Changes to a minibinder against a ferritin-like domain-containing protein

Target sequence: MTVKTLKDLFIHSLSDVYSAEKQLTRALPRLARAATTPELRQAFEQHLEETQGQIERIDRLMENSELRLKRVKCVAMEGLVEEGREQIDEIEKGAVLDAALIGAAQKVEHYEIATYGTLCALAKQLGLDEAAKLLDETLQEEKATDQKLSKLALQQVNEKLAA

Starting binder sequence: QLYSREELIAIAASLFAQYPGIEEEDKAEAVDFAKDATKDGDADEDLLKELLFVVNSLIEDYPRFQ

Predicted complex (target, then binder):
Amino acid sequence: MTVKTLKDLFIHSLSDVYSAEKQLTRALPRLARAATTPELRQAFEQHLEETQGQIERIDRLMENSELRLKRVKCVAMEGLVEEGREQIDEIEKGAVLDAALIGAAQKVEHYEIATYGTLCALAKQLGLDEAAKLLDETLQEEKATDQKLSKLALQQVNEKLAA
Amino acid sequence: QLYSREELIAIAASLFAQYPGIEEEDKAEAVDFAKDATKDGDADEDLLKELLFVVNSLIEDYPRFQ
């Protein structure tokens, strides 16, 4: 696949994040099962629902704009998912694994924040105002999830200090 | 009801057989899931549902990108 124009880059990047979202939905149930803290498990379960809605939002974007995704496998998300799996395999279930899972999940969120930020900018440059609006909705959802994970991380630290 | 690793792999294989162009990497992802789901014993119905979710997610993209 040859990328020559900003439109080509937008289609490729959108296809890439679509792959990332699909990979994430397949990984989230294992993360939830690995979590010990009920709030963390619930956060992963809730994020699965949000991610499914974000995939549906990409589908709406495609239906409204005659854009067609390409078959792309997101290499970045493959690596992020594999790191999370390695932590589950290498770290004993409990508070330490929970801390590692929060960190792994935040890396995912920061990847998505960067990716949707770039997609919003490309959509605006291409004059695709409705696409930019939909992509911004997802960007704000990812930022909110990152903030929730930061709060959970601080709660875990405080609980370990009190013990 | 409990499902062995071999039963989960067979279920996934039977679903993938309906899609002969599906990539081996995608089939391998489902096999890896089955191995993880059974590392501490046979899988329950909830883990079977998760396997089916994984397999359907992989199959769902097949006709979209034909």
């Amino acid at each position: 696949m040859t990328v020559k124009t900003l439109k080509d880059l937008f289609i490729h990047s959108l296809s890439d994040v679509y792959s990332a979202e699909k990979q994430l939905t397949r990984a989230l149930p294992r993360l939830a099962r690995a979590a010990t803290t009920p709030e963390l498990r619930q956060a992963f379960e809730q994020h699965l629902e949000e991610t499914q809605g974000q995939i549906e939002r990409i589908d709406r974007l495609m239906e409204n704009s005659e854009l067609r995704l390409k078959r792309v496998k997101c290499v970045a998300m493959e690596g992020l998912v594999e790191e999370g799996r390695e932590q589950i395999d290498e770290i004993e279930k409990g508070a330490v694994l929970d801390a590692a899972l929060i960190g792994a999940a935040q890396k995912v969120e920061h990847y998505e924040i960067a990716t949707y930020g770039t997609l919003c900018a490309l959509a605006k440059q291409l004059g695709l105002d409705e696409a930019a609006k939909l992509l911004d909705e997802t960007l704000q959802e990812e930022k909110a999830t990152d903030q929730k994970l930061s709060k959970l991380a601080l709660q875990q630290v405080n609980e370990k200090l009190a013990a | 009801q409990l499902y062995s690793r071999e039963e989960l792999i067979a279920i996934a294989a039977s679903l993938f057989a309906q899609y002969p162009g599906i990539e081996e990497e995608d089939k391998a992802e489902a096999v890896d899931f089955a191995k993880d789901a059974t590392k501490d014993g046979d899988a329950d119905e909830d883990l079977l549902k998760e396997l089916l979710f994984v397999v359907n997610s992989l199959i769902e993209d097949y006709p979209r990108f034909q």

All structures and binding effects described here were predicted by computation, and none was measured.

Given D36P/R64E/F65M, the first mutant was expected to bind far more weakly than the starting binder, the initial reference. It had no reliable pose. In the reference, binder D36 paired with target R30, R64 with target D59, and F65 packed against target Y18, L69, K70 and R71. Proline may have distorted helix 2, glutamate may have repelled target D59, and methionine offered no ring.

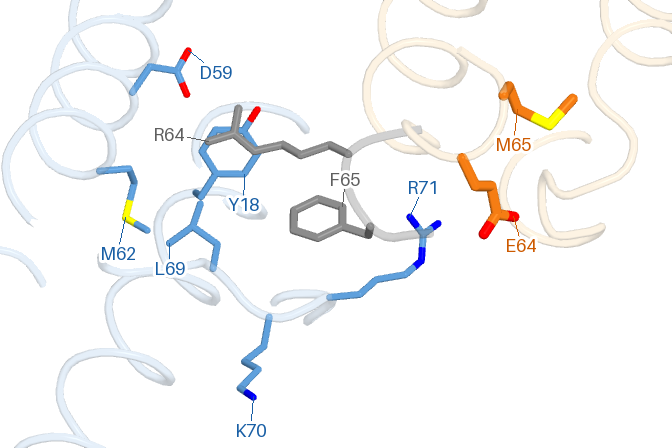
R64E and F65M laid onto the reference pose near target Y18, D59 and R71, with old side chains gray, new ones orange and target residues blue. Only one of the repeated predictions is pictured each time, with dashes for its possible hydrogen bonds; the description keeps to bonds found in a majority of the models.

D36K/K39M seemed to diminish predicted affinity. Binder K36 traded the salt bridge with target R30 for one with target E82, but lay against the like-charged target R85. In the loop, M39 only grazed that arginine and could not keep the lysine's bridge to target D89. The exchange apparently cost more than it returned.

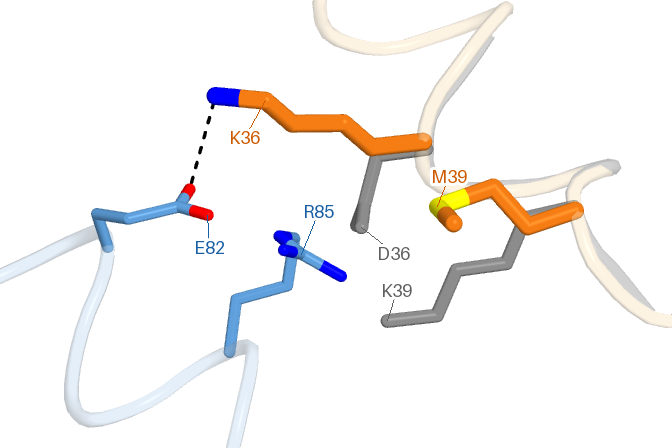
D36K/K39M near target E82 and R85, with the old binder laid onto the new pose.

Predicted binding after E29R/K39L/E50L deteriorated sharply, and no dependable pose emerged. Binder E29, K39 and E50 had formed salt bridges with target R26, D89 and R33, respectively. None of the replacements could supply the charge its partner needed, a plausible reason for the drop.

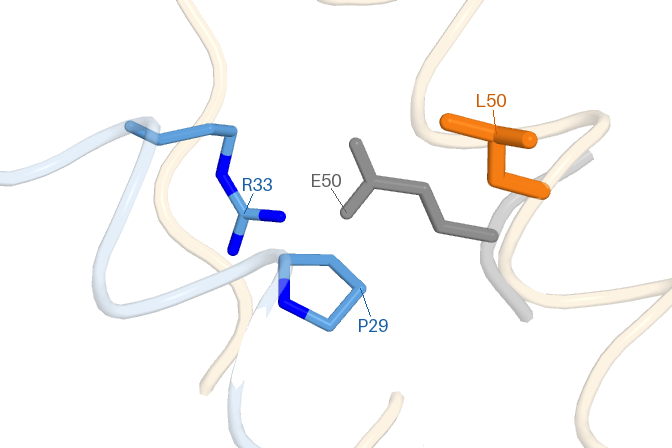
E50L laid onto the reference pose beside target P29 and R33.

Relative to the reference, E50Y/V54A made the modelled interaction much weaker, with no trustworthy placement. On binder helix 3, E50 had lain against target P29 and paired with target R33, while V54 packed on target R26. Tyrosine removed the charge and alanine shortened the packing group, and either could have mattered.

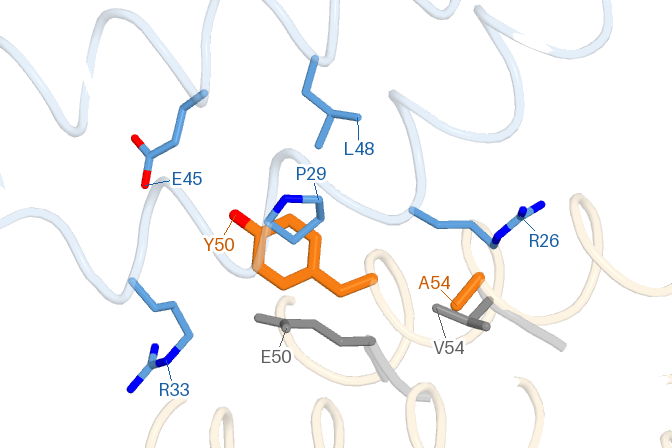
E50Y/V54A with target R26, P29 and R33.

With D32W/V54W, the binder was predicted to bind far worse, and its position was uncertain. Binder D32 had only brushed target R85, whereas V54 sat against target R26. Tryptophan may have been too bulky for the latter site, though its effect was not isolated.

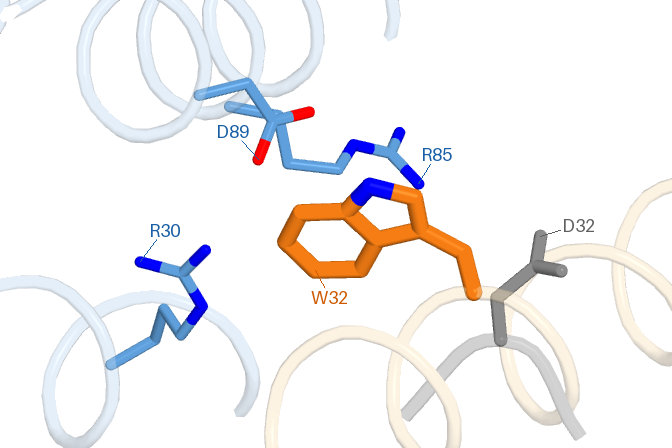
D32W near target R30, R85 and D89.

According to the structural model, E29R/L58I greatly decreased binding and left no credible pose. Both original binder residues had touched target R26. Arginine at 29 would put a positive charge where an acid had paired with it, and the branching of I58 may have altered the packing from helix 3.

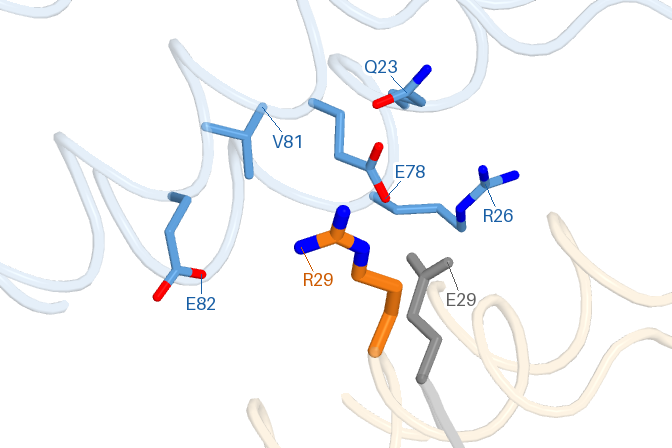
E29R near target R26, E78 and E82.

Given E50Q/F53E, the mutant was expected to fall far short of the reference. Binder Q50 held target R33 by a hydrogen bond instead of a salt bridge. E53 made no lasting contact where phenylalanine had packed on target T25, suggesting that this spot suited a hydrophobic group. Farther along helix 3, binder R64 lost its packing on target Y18 and its bridge to target D59.

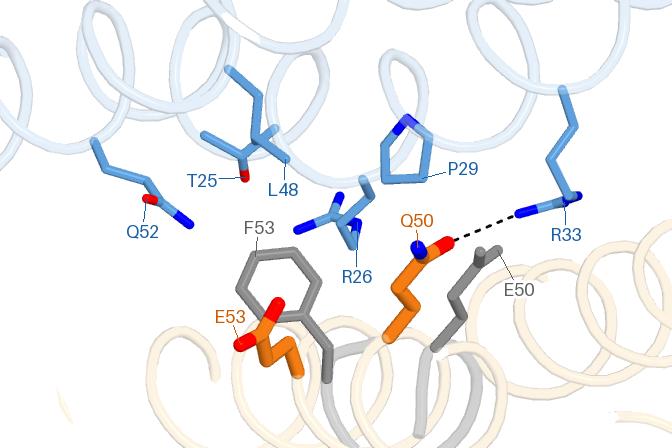
E50Q/F53E with target T25, P29 and R33.

D61I/F65K appeared to lower computed affinity, and the binder adopted a different pose. Binder I61 packed on target K22, Q52 and I55 in place of the aspartate's salt bridge to K22. K65 found no stable partner, so the aromatic packing on target Y18 and the L69 to R71 loop was gone. The new hydrophobic contacts apparently did not compensate.

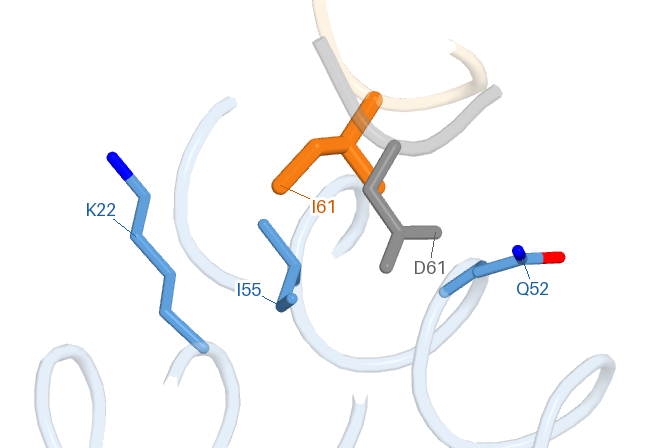
D61I near target K22, Q52 and I55, with the old binder laid onto the new pose.

Predicted binding after D40E/L58F improved, and this mutant became the reference. Binder F58 packed on target R26 as leucine had, while loop position 40 stayed out of steady contact. Elsewhere, binder F53 reached target L48, S57 gained a backbone hydrogen bond with target K22, and D61 packed on target Y18. A flat ring can lie well against arginine and may have settled helix 3, but L58F was not tested alone.

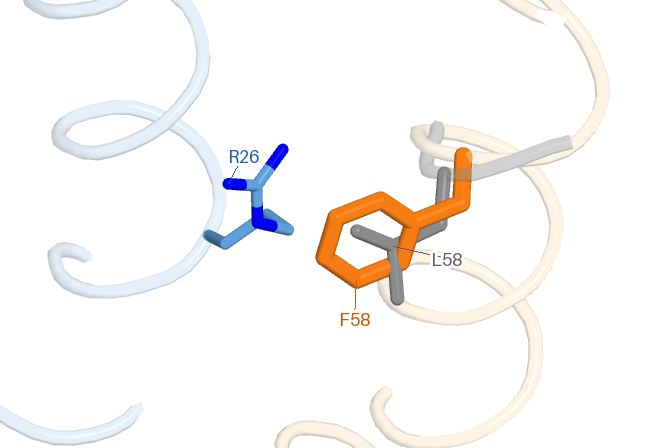
L58F beside target R26.

Relative to this new reference, E23D/V54A made the predicted interaction much weaker. Binder D23 kept the salt bridge with target R71, and A54 still touched target R26. However, binder E50 stopped packing on target R33, and the recently gained contacts of S57 and D61 disappeared. The shorter side chains may have shifted the fit, although their own contacts did not explain so large a loss.

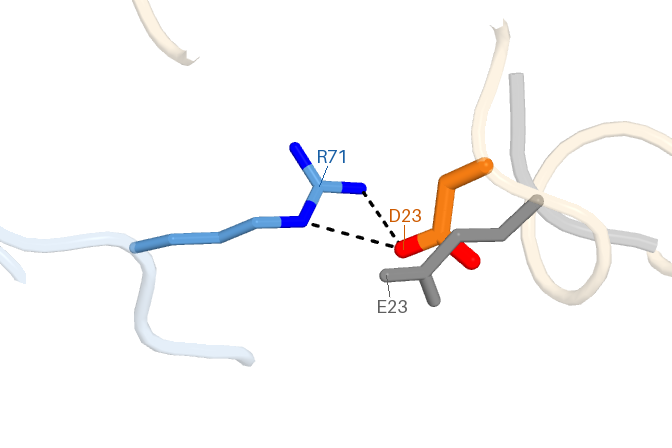
E23D beside target R71.

With F53Y/S57E/F58Y, the binder was expected to bind far worse, and no convincing pose was found. Binder S57 had hydrogen-bonded to target K22 and R26, flanked by F53 on target T25 and L48 and by F58 on target R26. A longer glutamate and the added hydroxyls may have crowded this patch despite the favorable charge.

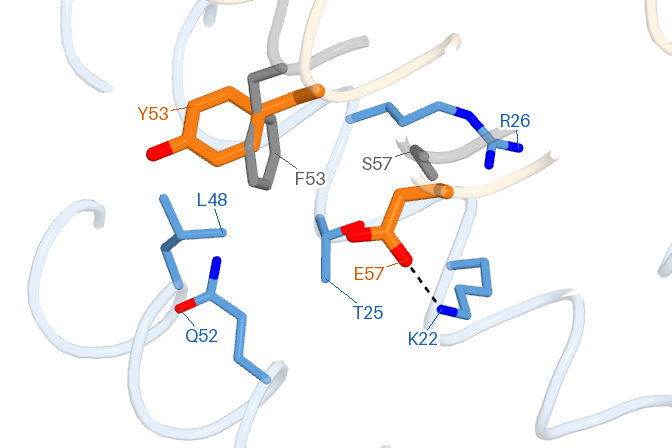
F53Y and S57E with target K22, T25, R26 and L48.

In the structural model, V54I/P63L increased binding, and both changes were carried forward. Binder I54 still packed on target R26, which gained a salt bridge from binder D61, although packing on target K73, R33 and L48 decreased. Neither residue at 63 held a steady target contact. Replacing proline might have steadied the end of helix 3, but the contacts left the cause open.

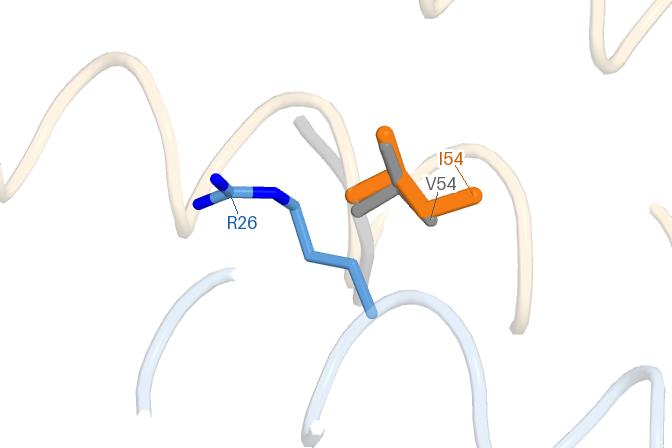
V54I beside target R26.

Given S57P/F65Y, the mutant was predicted to bind far less well than the updated reference, and it could not be placed reliably. Proline removed the binder hydroxyl available to target R26 and probably disturbed helix 3. Tyrosine kept a ring at 65, so this result could not show whether the site by target Y18 tolerated it.

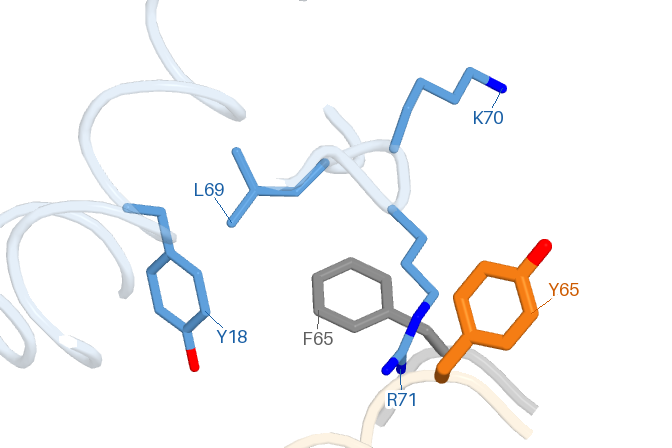
F65Y laid onto the reference pose near target Y18, L69, K70 and R71.

F33R/A37L/I54V seemed to enhance predicted affinity, making this mutant the reference. Binder F33 had scarcely reached target R33, but the arginine replacing it hydrogen-bonded to the backbone of target R26, despite the nearby positive charge of target R30. Binder L37 just grazed target R33, and the restored V54 still packed on target R26. Binder D32 gained a bridge to target R30, E50 packed on target R33 again, and F53 reached target P29. Binder E29 lost its bridge to target R26, and L47 its packing on target R33. The new polar contacts plausibly outweighed these losses.

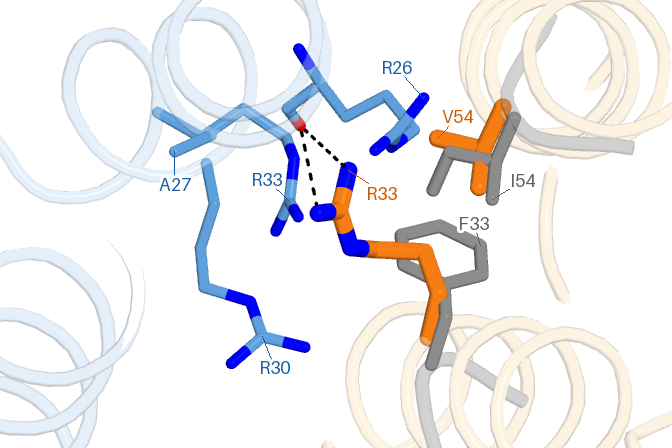
F33R and I54V with target R26, A27, R30 and R33.

Modelled binding after R33E/K39Y/E50I deteriorated greatly. Binder E33 gave up the backbone hydrogen bond and only skimmed target R30, while Y39 had no steady contact. I50 still packed on target P29 and R33, but without a salt bridge. Binder D32 and D36 also lost their bridges to target R30 and R33, respectively, and new pairings with target K73 and R85 apparently did not make up for this.

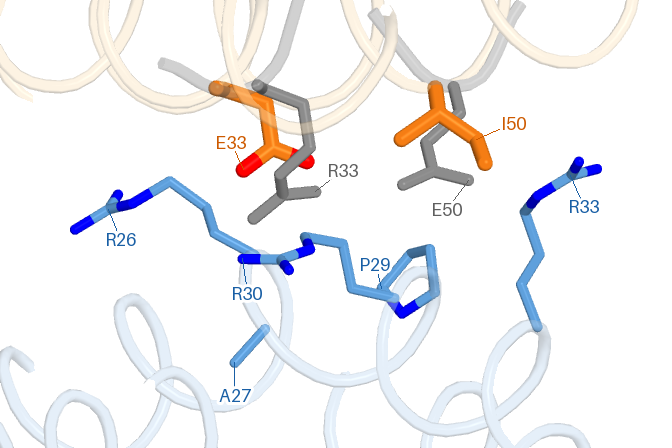
R33E and E50I with target R26, P29, R30 and R33.

Relative to the reference, E50D/F53D/F58R made the computed interaction far weaker, leaving no believable pose. Binder D50 kept the charge but had less reach toward target R33. D53 removed the ring that had covered target T25, P29 and L48, and R58 would face the like-charged target R26. Any of these could have contributed.

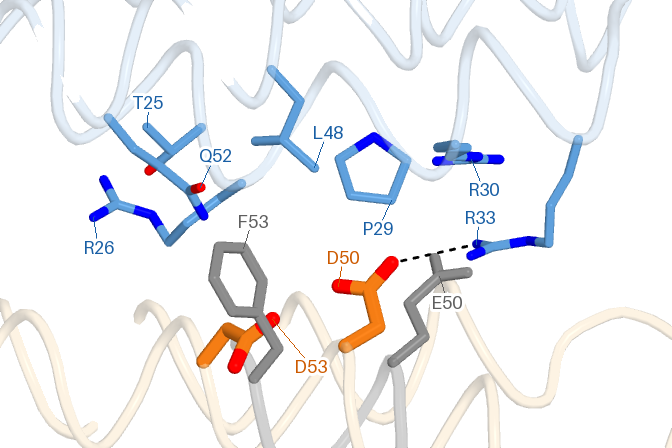
E50D and F53D with target T25, P29, R33 and L48.

The best design overall carried F33R/A37L/D40E/L58F/P63L. It was predicted to bind far better than the starting binder, with a confidently modelled interface.

Final binder sequence: QLYSREELIAIAASLFAQYPGIEEEDKAEAVDRAKDLTKEGDADEDLLKELLFVVNSFIEDYLRFQ

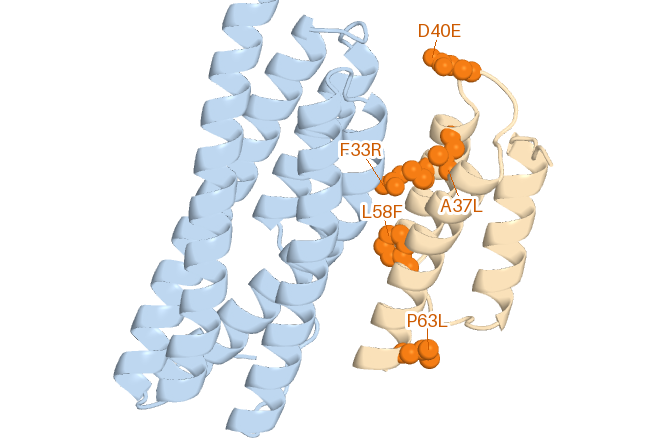
The final complex, with the target pale blue, the binder pale orange and the side chains that differ from the start as orange spheres.

The predictions favored a binder that met this largely basic surface with acids around a hydrophobic patch. Binder E23 paired with target R71, E25 and D26 with target K73, D32 and D36 with target R30, D36 and E50 with target R33, and E60 and D61 with target K22. Target R26 was central, taking packing from binder V54 and F58, a hydrogen bond from the small S57, a salt bridge from D61 and a backbone hydrogen bond from binder R33. Valine and isoleucine both served at 54. Phenylalanine suited binder position 53, over target T25, P29 and L48, and position 65, between target Y18 and the nearby loop. Binder R64 supplied a positive charge for target D59.

The predictions disfavored replacing E50, putting charges in place of the interface phenylalanines, alanine or tryptophan at 54, basic residues at 29 or 36, and proline within the contacting helices. Because every mutant combined changes, these preferences remained inferences about individual positions.